# Design review: a nanobody against an Algiphilus GFA family protein

The starting design is a 121-residue nanobody that sits against a GFA family protein from Algiphilus sp. using CDR2, CDR3 and part of its framework. Every binding judgment here rests on scoring the interfaces of predicted structures, and nothing is measured.

Target: MLKGSCLCGSVRYRYEGSAETLSMCHCRRCQKAQGSAFVAVVPMATEAFTLLSGAQALGRFESSPGKFRVFCRECGSPLWSEREDRPKVKRVRAGTIDDPIAPAIVFHAFVVEKADWLPLSDGLPQYHEWPESH

Starting design: QWQLVESGGGLVQAGGSLRLSCTASGFDISNFGMGWYRQTAGNEREWVAWIMLDGSTNYADSVKGRFTISRDNAKNTVYLQMNSLKPEDTAVYYCAALEIDRDGYFGLLYWGQGTPVTVSS

Numbering runs sequentially along each chain and follows no antibody scheme. The binder's framework rests on target Ile105 and Pro125, while CDR2 reaches target Tyr127, Trp130 and Pro131. CDR3 lies across the target's strands around Phe107 and forms salt bridges with target Lys67, Arg83 and Arg86.

## Trial 1

The binder mutations are asparagine 58 to tyrosine, arginine 102 to tyrosine and leucine 109 to phenylalanine. The first two originals only graze the target, while Leu109 rests on target Ile105.

The variant is expected to be a weaker binder than the start, which remains the running best. It has no reliable pose, so contacts cannot explain why.

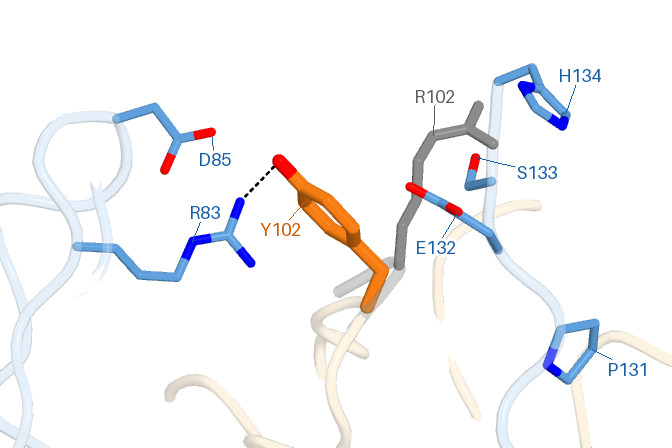
Arginine 102 (gray) to tyrosine (orange), with target residues including Arg83 and Ser133 in blue. Here and below, any dashes link polar atoms that lie close in one sampled model; the discussion ignores those that don't recur across predictions.

## Trial 2

Alanine 96 goes to valine, leucine 98 to aspartate and phenylalanine 106 to alanine. Ala96 skims target Ile105, Leu98 touches target Thr21 and Phe107, and Phe106 meets target Ser23, Phe107, Ala109 and Trp130.

A weaker binder is expected. Its placement is uncertain, but a charge beside target Phe107 and the loss of a ring could both be costly.

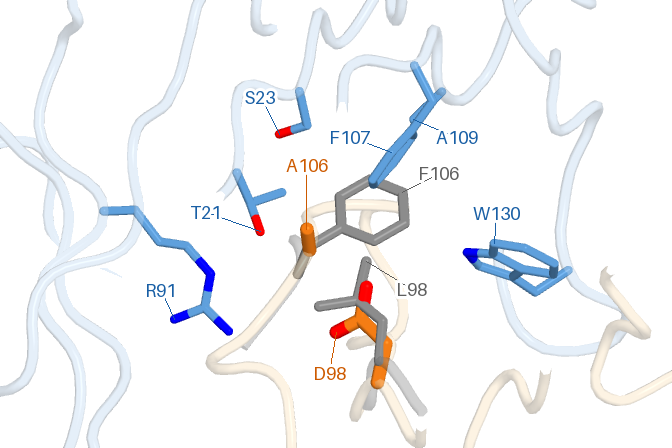
Phenylalanine 106 to alanine and leucine 98 to aspartate, with target Thr21, Phe107 and Trp130.

## Trial 3

This trial changes tyrosine 105 to glutamate, phenylalanine 106 to proline and leucine 109 to threonine. The originals lie against target Arg91, the Phe107 patch and Ile105, respectively.

The result is expected to be a stronger binder and becomes the running best. Glu105 forms salt bridges with target Lys67 and Arg91, although binder Asp103 loses its Lys67 pairing. Pro106 fits against target Ser23 and Pro43, with a backbone hydrogen bond to Arg91. Thr109 keeps the old contact and hydrogen-bonds to target Thr21. Better polar pairing probably helps, though no mutation is isolated.

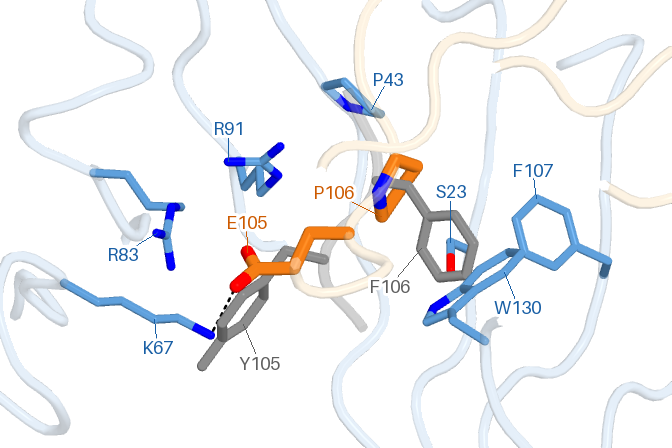
Tyrosine 105 to glutamate and phenylalanine 106 to proline, with target Ser23, Pro43, Lys67 and Arg91.

## Trial 4

Aspartate 54 goes to glycine, as does aspartate 103. Asp54 touches target Pro131, and Asp103 pairs with target Arg83.

The variant is expected to bind about as well, and the trial 3 design stays. Both glycines barely reach the target. A new hydrogen bond from binder Asn58 to target Tyr127 may offset the losses.

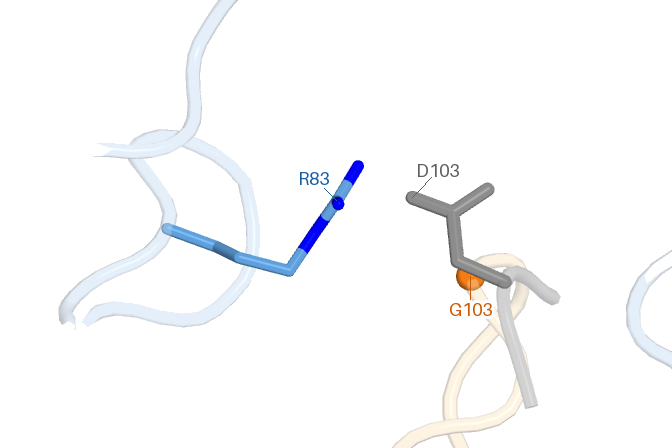
Aspartate 103 to glycine, with target Arg83.

## Trial 5

The mutations are asparagine 58 to tryptophan and arginine 102 to aspartate. Asn58 sits on target Pro125, while Arg102 brushes target Glu132 and Ser133.

Expected to be a stronger binder, this design becomes the running best. Trp58 covers target Pro125 and Gln126, and Asp102 pairs with target Arg83. Binder Asp101 and Asp103 gain salt bridges to target Arg86 and Lys67, while Glu105 loses its bridge to Arg91. The charge reversal plausibly suits this basic patch, but the larger ring may also contribute.

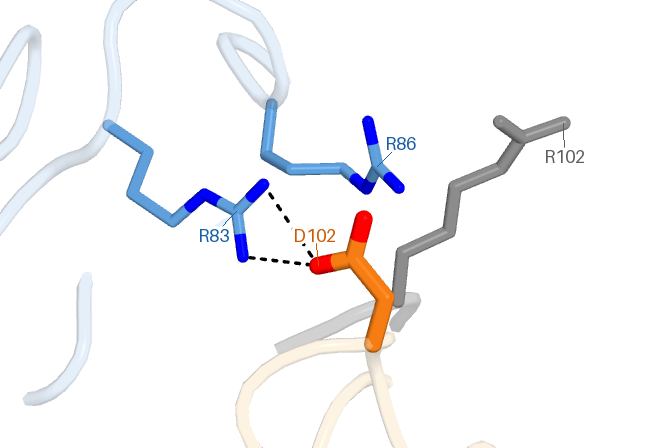
Arginine 102 to aspartate, with target Arg83 and Arg86.

## Trial 6

Leucine 98, which touches target Thr21 and Phe107, goes to tyrosine. Aspartate 102, paired with target Arg83, goes to isoleucine.

A much weaker binder than the running best is expected. Tyr98 keeps only Phe107, and Ile102 makes little contact. Losing the Arg83 salt bridge is a likely cost, even though nearby binder acids find new partners.

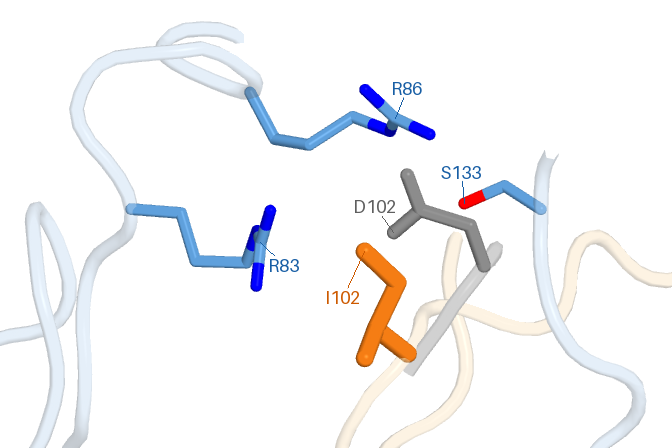
Aspartate 102 to isoleucine, with target Arg83, Arg86 and Ser133.

## Trial 7

This trial combines leucine 53 to isoleucine, tryptophan 58 to glutamine and leucine 108 to lysine. Leu53 grazes target Tyr127, Trp58 covers target Pro125 and Gln126, and Leu108 rests on target Ala45 and Val89.

The combination is expected to be a far weaker binder. Gln58 keeps its neighbours and hydrogen-bonds to the Gln126 backbone, but Ile53 has no steady contact and Lys108 leaves the nonpolar patch. Lost hydrophobic packing probably outweighs the polar gains.

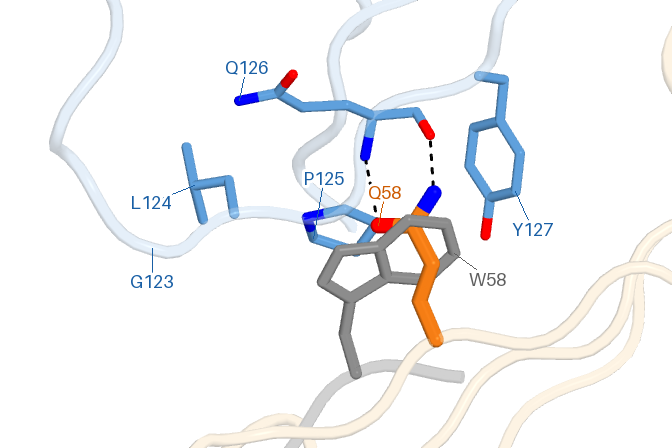
Tryptophan 58 to glutamine, with target Pro125 and Gln126.

## Trial 8

Leucine 108, on target Ala45 and Val89, goes to valine. Threonine 109, against target Thr21 and Ile105, goes to glutamine.

This pair is expected to make a weaker binder. Gln109 keeps the Thr21 hydrogen bond but loses Ile105, and the shorter Val108 hardly reaches Val89. Looser packing is the likely cause.

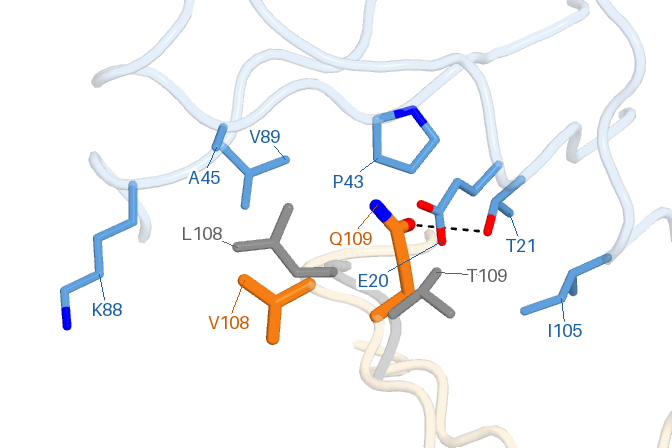
Threonine 109 to glutamine and leucine 108 to valine, with target Thr21, Val89 and Ile105.

## Trial 9

The mutations are glycine 104 to tryptophan, glutamate 105 to glutamine and leucine 108 to tyrosine. Gly104 skims target Phe110, Glu105 pairs with target Lys67 and leans on Arg91, and Leu108 meets target Ala45 and Val89.

The expectation is a much weaker binder. Trp104 adds contacts around target Trp130 and Tyr108 adds target Lys88, but neutral Gln105 loses the salt bridge, as does binder Asp101 with target Arg86. Extra surface apparently fails to compensate for the disturbed charge pairing.

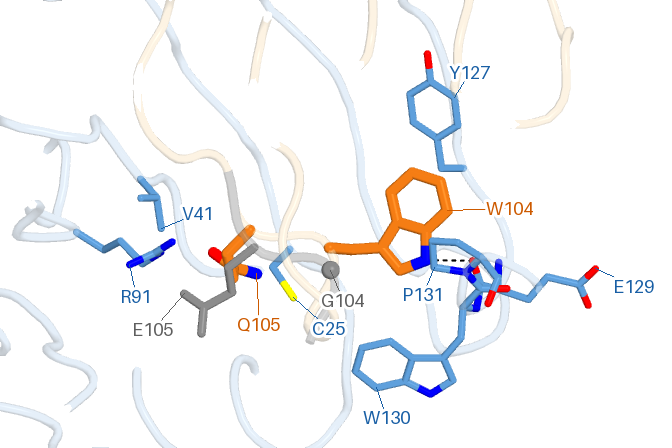
Glycine 104 to tryptophan and glutamate 105 to glutamine, with target Arg91, Glu129 and Trp130.

## Trial 10

Aspartate 103, which bridges target Lys67 and Arg83, goes to leucine. Proline 106, on target Ser23 and Pro43, goes to methionine.

The variant is expected to be a far weaker binder. Leu103 still touches Arg83 but cannot form salt bridges, while Met106 adds target Phe107. Other binder acids gain bridges, so the loss of proline's rigidity may matter alongside the lost charge.

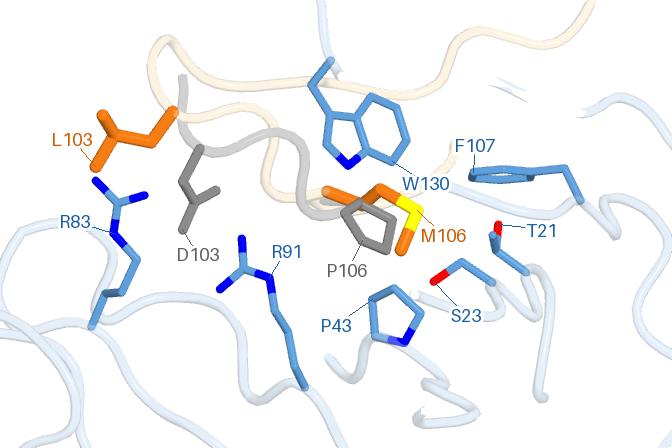
Proline 106 to methionine and aspartate 103 to leucine, with target Ser23, Pro43, Arg83 and Phe107.

## Trial 11

Methionine 52, against target Tyr127, goes to tyrosine, and glycine 104, just reaching target Phe110, goes to valine.

A much weaker binder is expected, and no dependable pose emerges. Crowding or a strained CDR3 backbone is possible, but there are no contacts to confirm either.

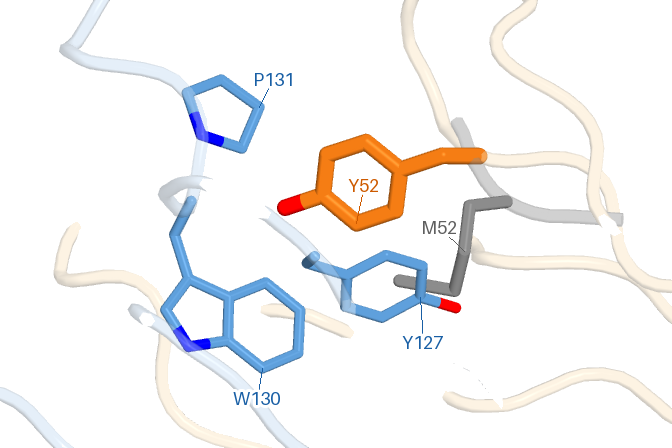
Methionine 52 to tyrosine, with target Tyr127, Trp130 and Pro131.

## Trial 12

This trial changes methionine 52 to aspartate and proline 106 to leucine. Met52 touches target Tyr127, and Pro106 touches target Ser23 and Pro43.

Together they are expected to give a far weaker binder. Asp52 gains a hydrogen bond to the backbone of target His128, and Leu106 adds target Thr21 and Phe107, so their contacts do not explain the drop. Binder Trp50 and Leu98 lose target Ile105 and Thr21, respectively, which suggests a shifted fit.

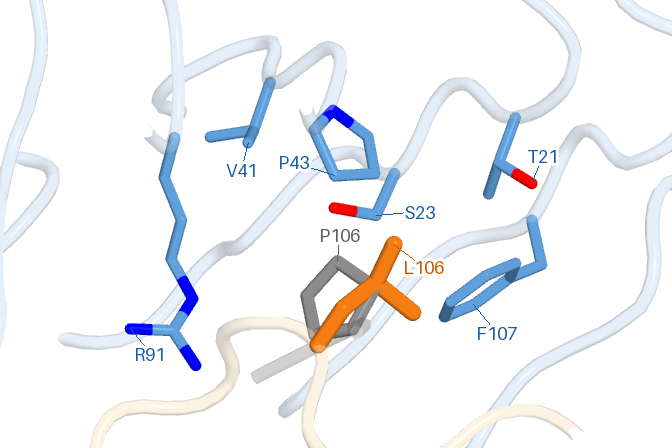
Proline 106 to leucine, with target Thr21, Ser23, Pro43 and Phe107.

## Trial 13

Glycine 107, lightly touching target Pro43 and Arg91, goes to tryptophan. Leucine 108, on target Ala45 and Val89, goes to isoleucine.

The design is expected to be a much weaker binder and cannot be placed confidently. There may be no room for a large ring at binder position 107.

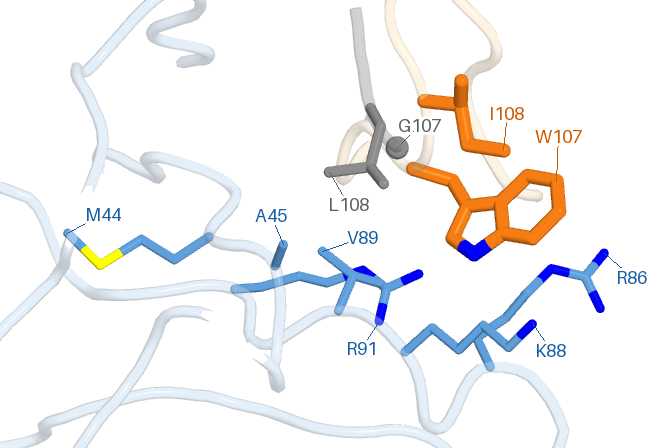
Glycine 107 to tryptophan and leucine 108 to isoleucine, with target Ala45, Val89 and Arg91.

## Trial 14

The mutations are tryptophan 50 to aspartate, tryptophan 58 to tyrosine and proline 106 to lysine. Trp50 spans target Ile105 and Pro125, Trp58 covers target Pro125 and Gln126, and Pro106 meets target Ser23 and Pro43.

A far weaker binder is expected, with no settled pose. An acid on a nonpolar surface and a lysine near target Arg91 are both plausible liabilities.

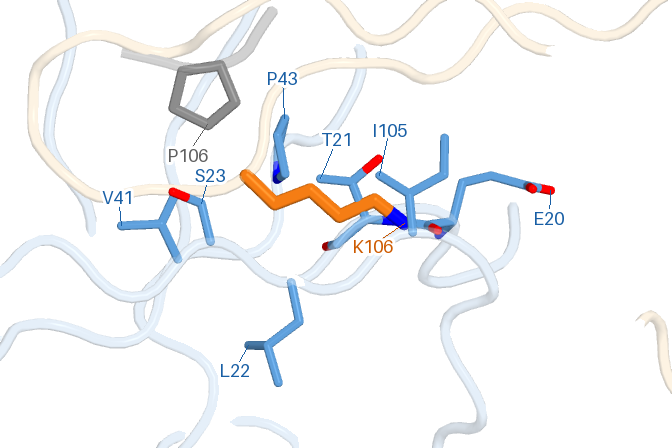
Proline 106 to lysine, overlaid on the earlier design's pose, with target Ser23, Val41 and Pro43.

## Trial 15

Tryptophan 50, spanning target Ile105 and Pro125, goes to leucine. Leucine 53, grazing target Tyr127, goes to proline.

The variant is expected to be a stronger binder and takes over as the running best. Leu50 keeps only Pro125, and Pro53 settles onto Tyr127. Binder Met52, Leu98 and Ile100 gain target Pro125, Ile105 and Phe107, respectively, although some contacts go, including the Pro106 backbone hydrogen bond. The smaller side chains may let the surfaces fit more closely.

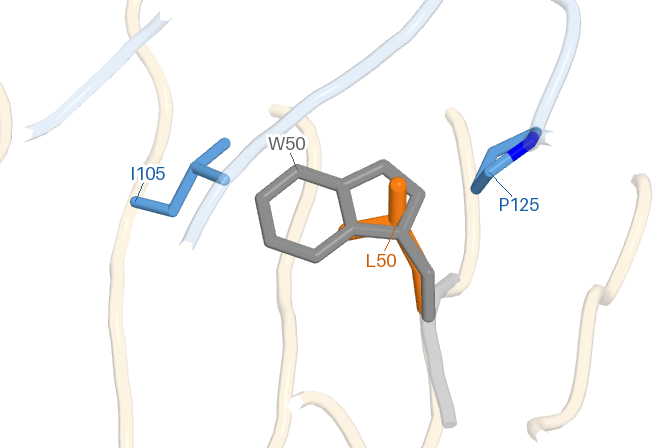
Tryptophan 50 to leucine, with target Ile105 and Pro125.

## Trial 16

Leucine 98 goes to isoleucine and aspartate 103 to threonine. Leu98 lies on target Ile105 and Phe107, while Asp103 now bridges target Lys67, Arg83 and Arg91.

Against the new running best, a weaker binder is expected. Ile98 keeps both neighbours, but Thr103 hardly engages, making the lost salt bridges the likelier cause.

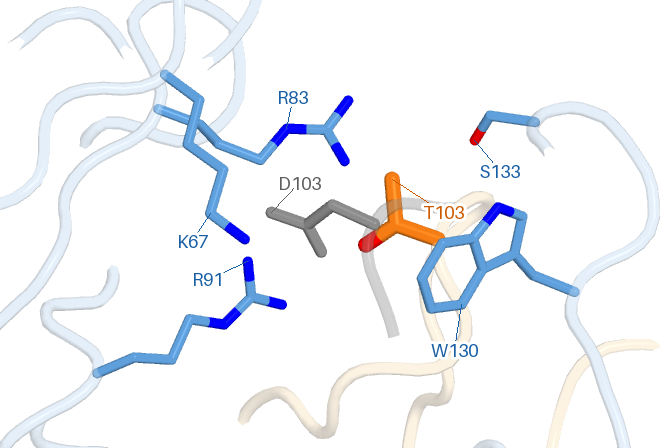
Aspartate 103 to threonine, with target Lys67, Arg83 and Arg91.

## Trial 17

The mutations are serine 56 to histidine and glutamate 105 to tryptophan. Ser56 brushes target Gln126. Glu105 pairs with target Lys67 and Arg93, hydrogen-bonds to Ser81 and leans on Arg91.

This is expected to be a much weaker binder. His56 finds no steady partner, while Trp105 lies against target Cys25, Cys30, Val41 and Arg91, and CDR2 loses some packing. Trading a charged network for bulk probably explains much of the loss.

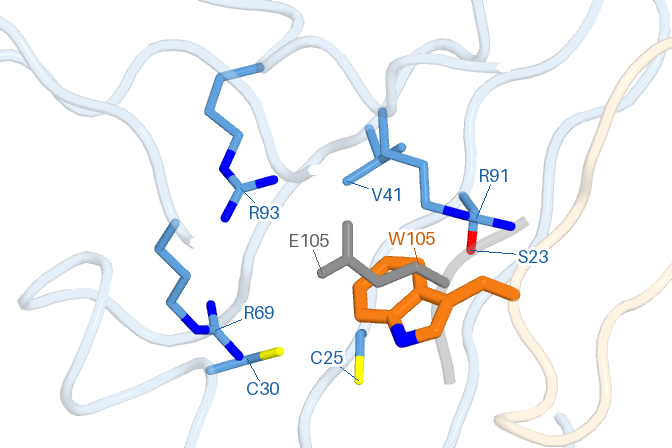
Glutamate 105 to tryptophan, with target Cys25, Cys30, Arg91 and Arg93.

## What the target wants

The trial 15 design is the overall best and is expected to be a far stronger binder than the start. It carries Leu50, Pro53, Trp58, Asp102, Glu105, Pro106 and Thr109.

Final design: QWQLVESGGGLVQAGGSLRLSCTASGFDISNFGMGWYRQTAGNEREWVALIMPDGSTWYADSVKGRFTISRDNAKNTVYLQMNSLKPEDTAVYYCAALEIDDDGEPGLTYWGQGTPVTVSS

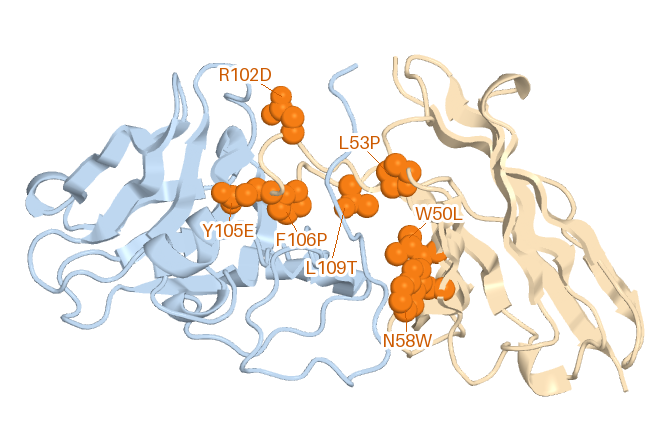
The final complex, with the target pale blue, the binder pale orange and side chains that differ from the start as orange spheres.

Because the mutations come in groups, preferences at single positions are inferences. The predictions favor an acidic CDR3, with Asp101, Asp102, Asp103 and Glu105 facing target Lys67, Arg83, Arg86, Arg91 and Arg93. Next to these acids they favor a rigid Pro106, glycines at 104 and 107, a leucine at 108 that reaches target Ala45 and Val89, and a Thr109 that serves both target Thr21 and Ile105.

Elsewhere they favor well-fitted nonpolar side chains: binder Leu98 and Ile100 around target Phe107, and binder Leu50, Met52, Pro53 and Trp58 along the target loop from Leu124 to Tyr127.

They disfavor charges on these nonpolar patches and extra bulk at binder positions 104 to 107, even when it adds contacts. They also disfavor removing the CDR3 acids, with one exception: glycine at 103 is tolerated in an earlier design, alongside glycine at 54.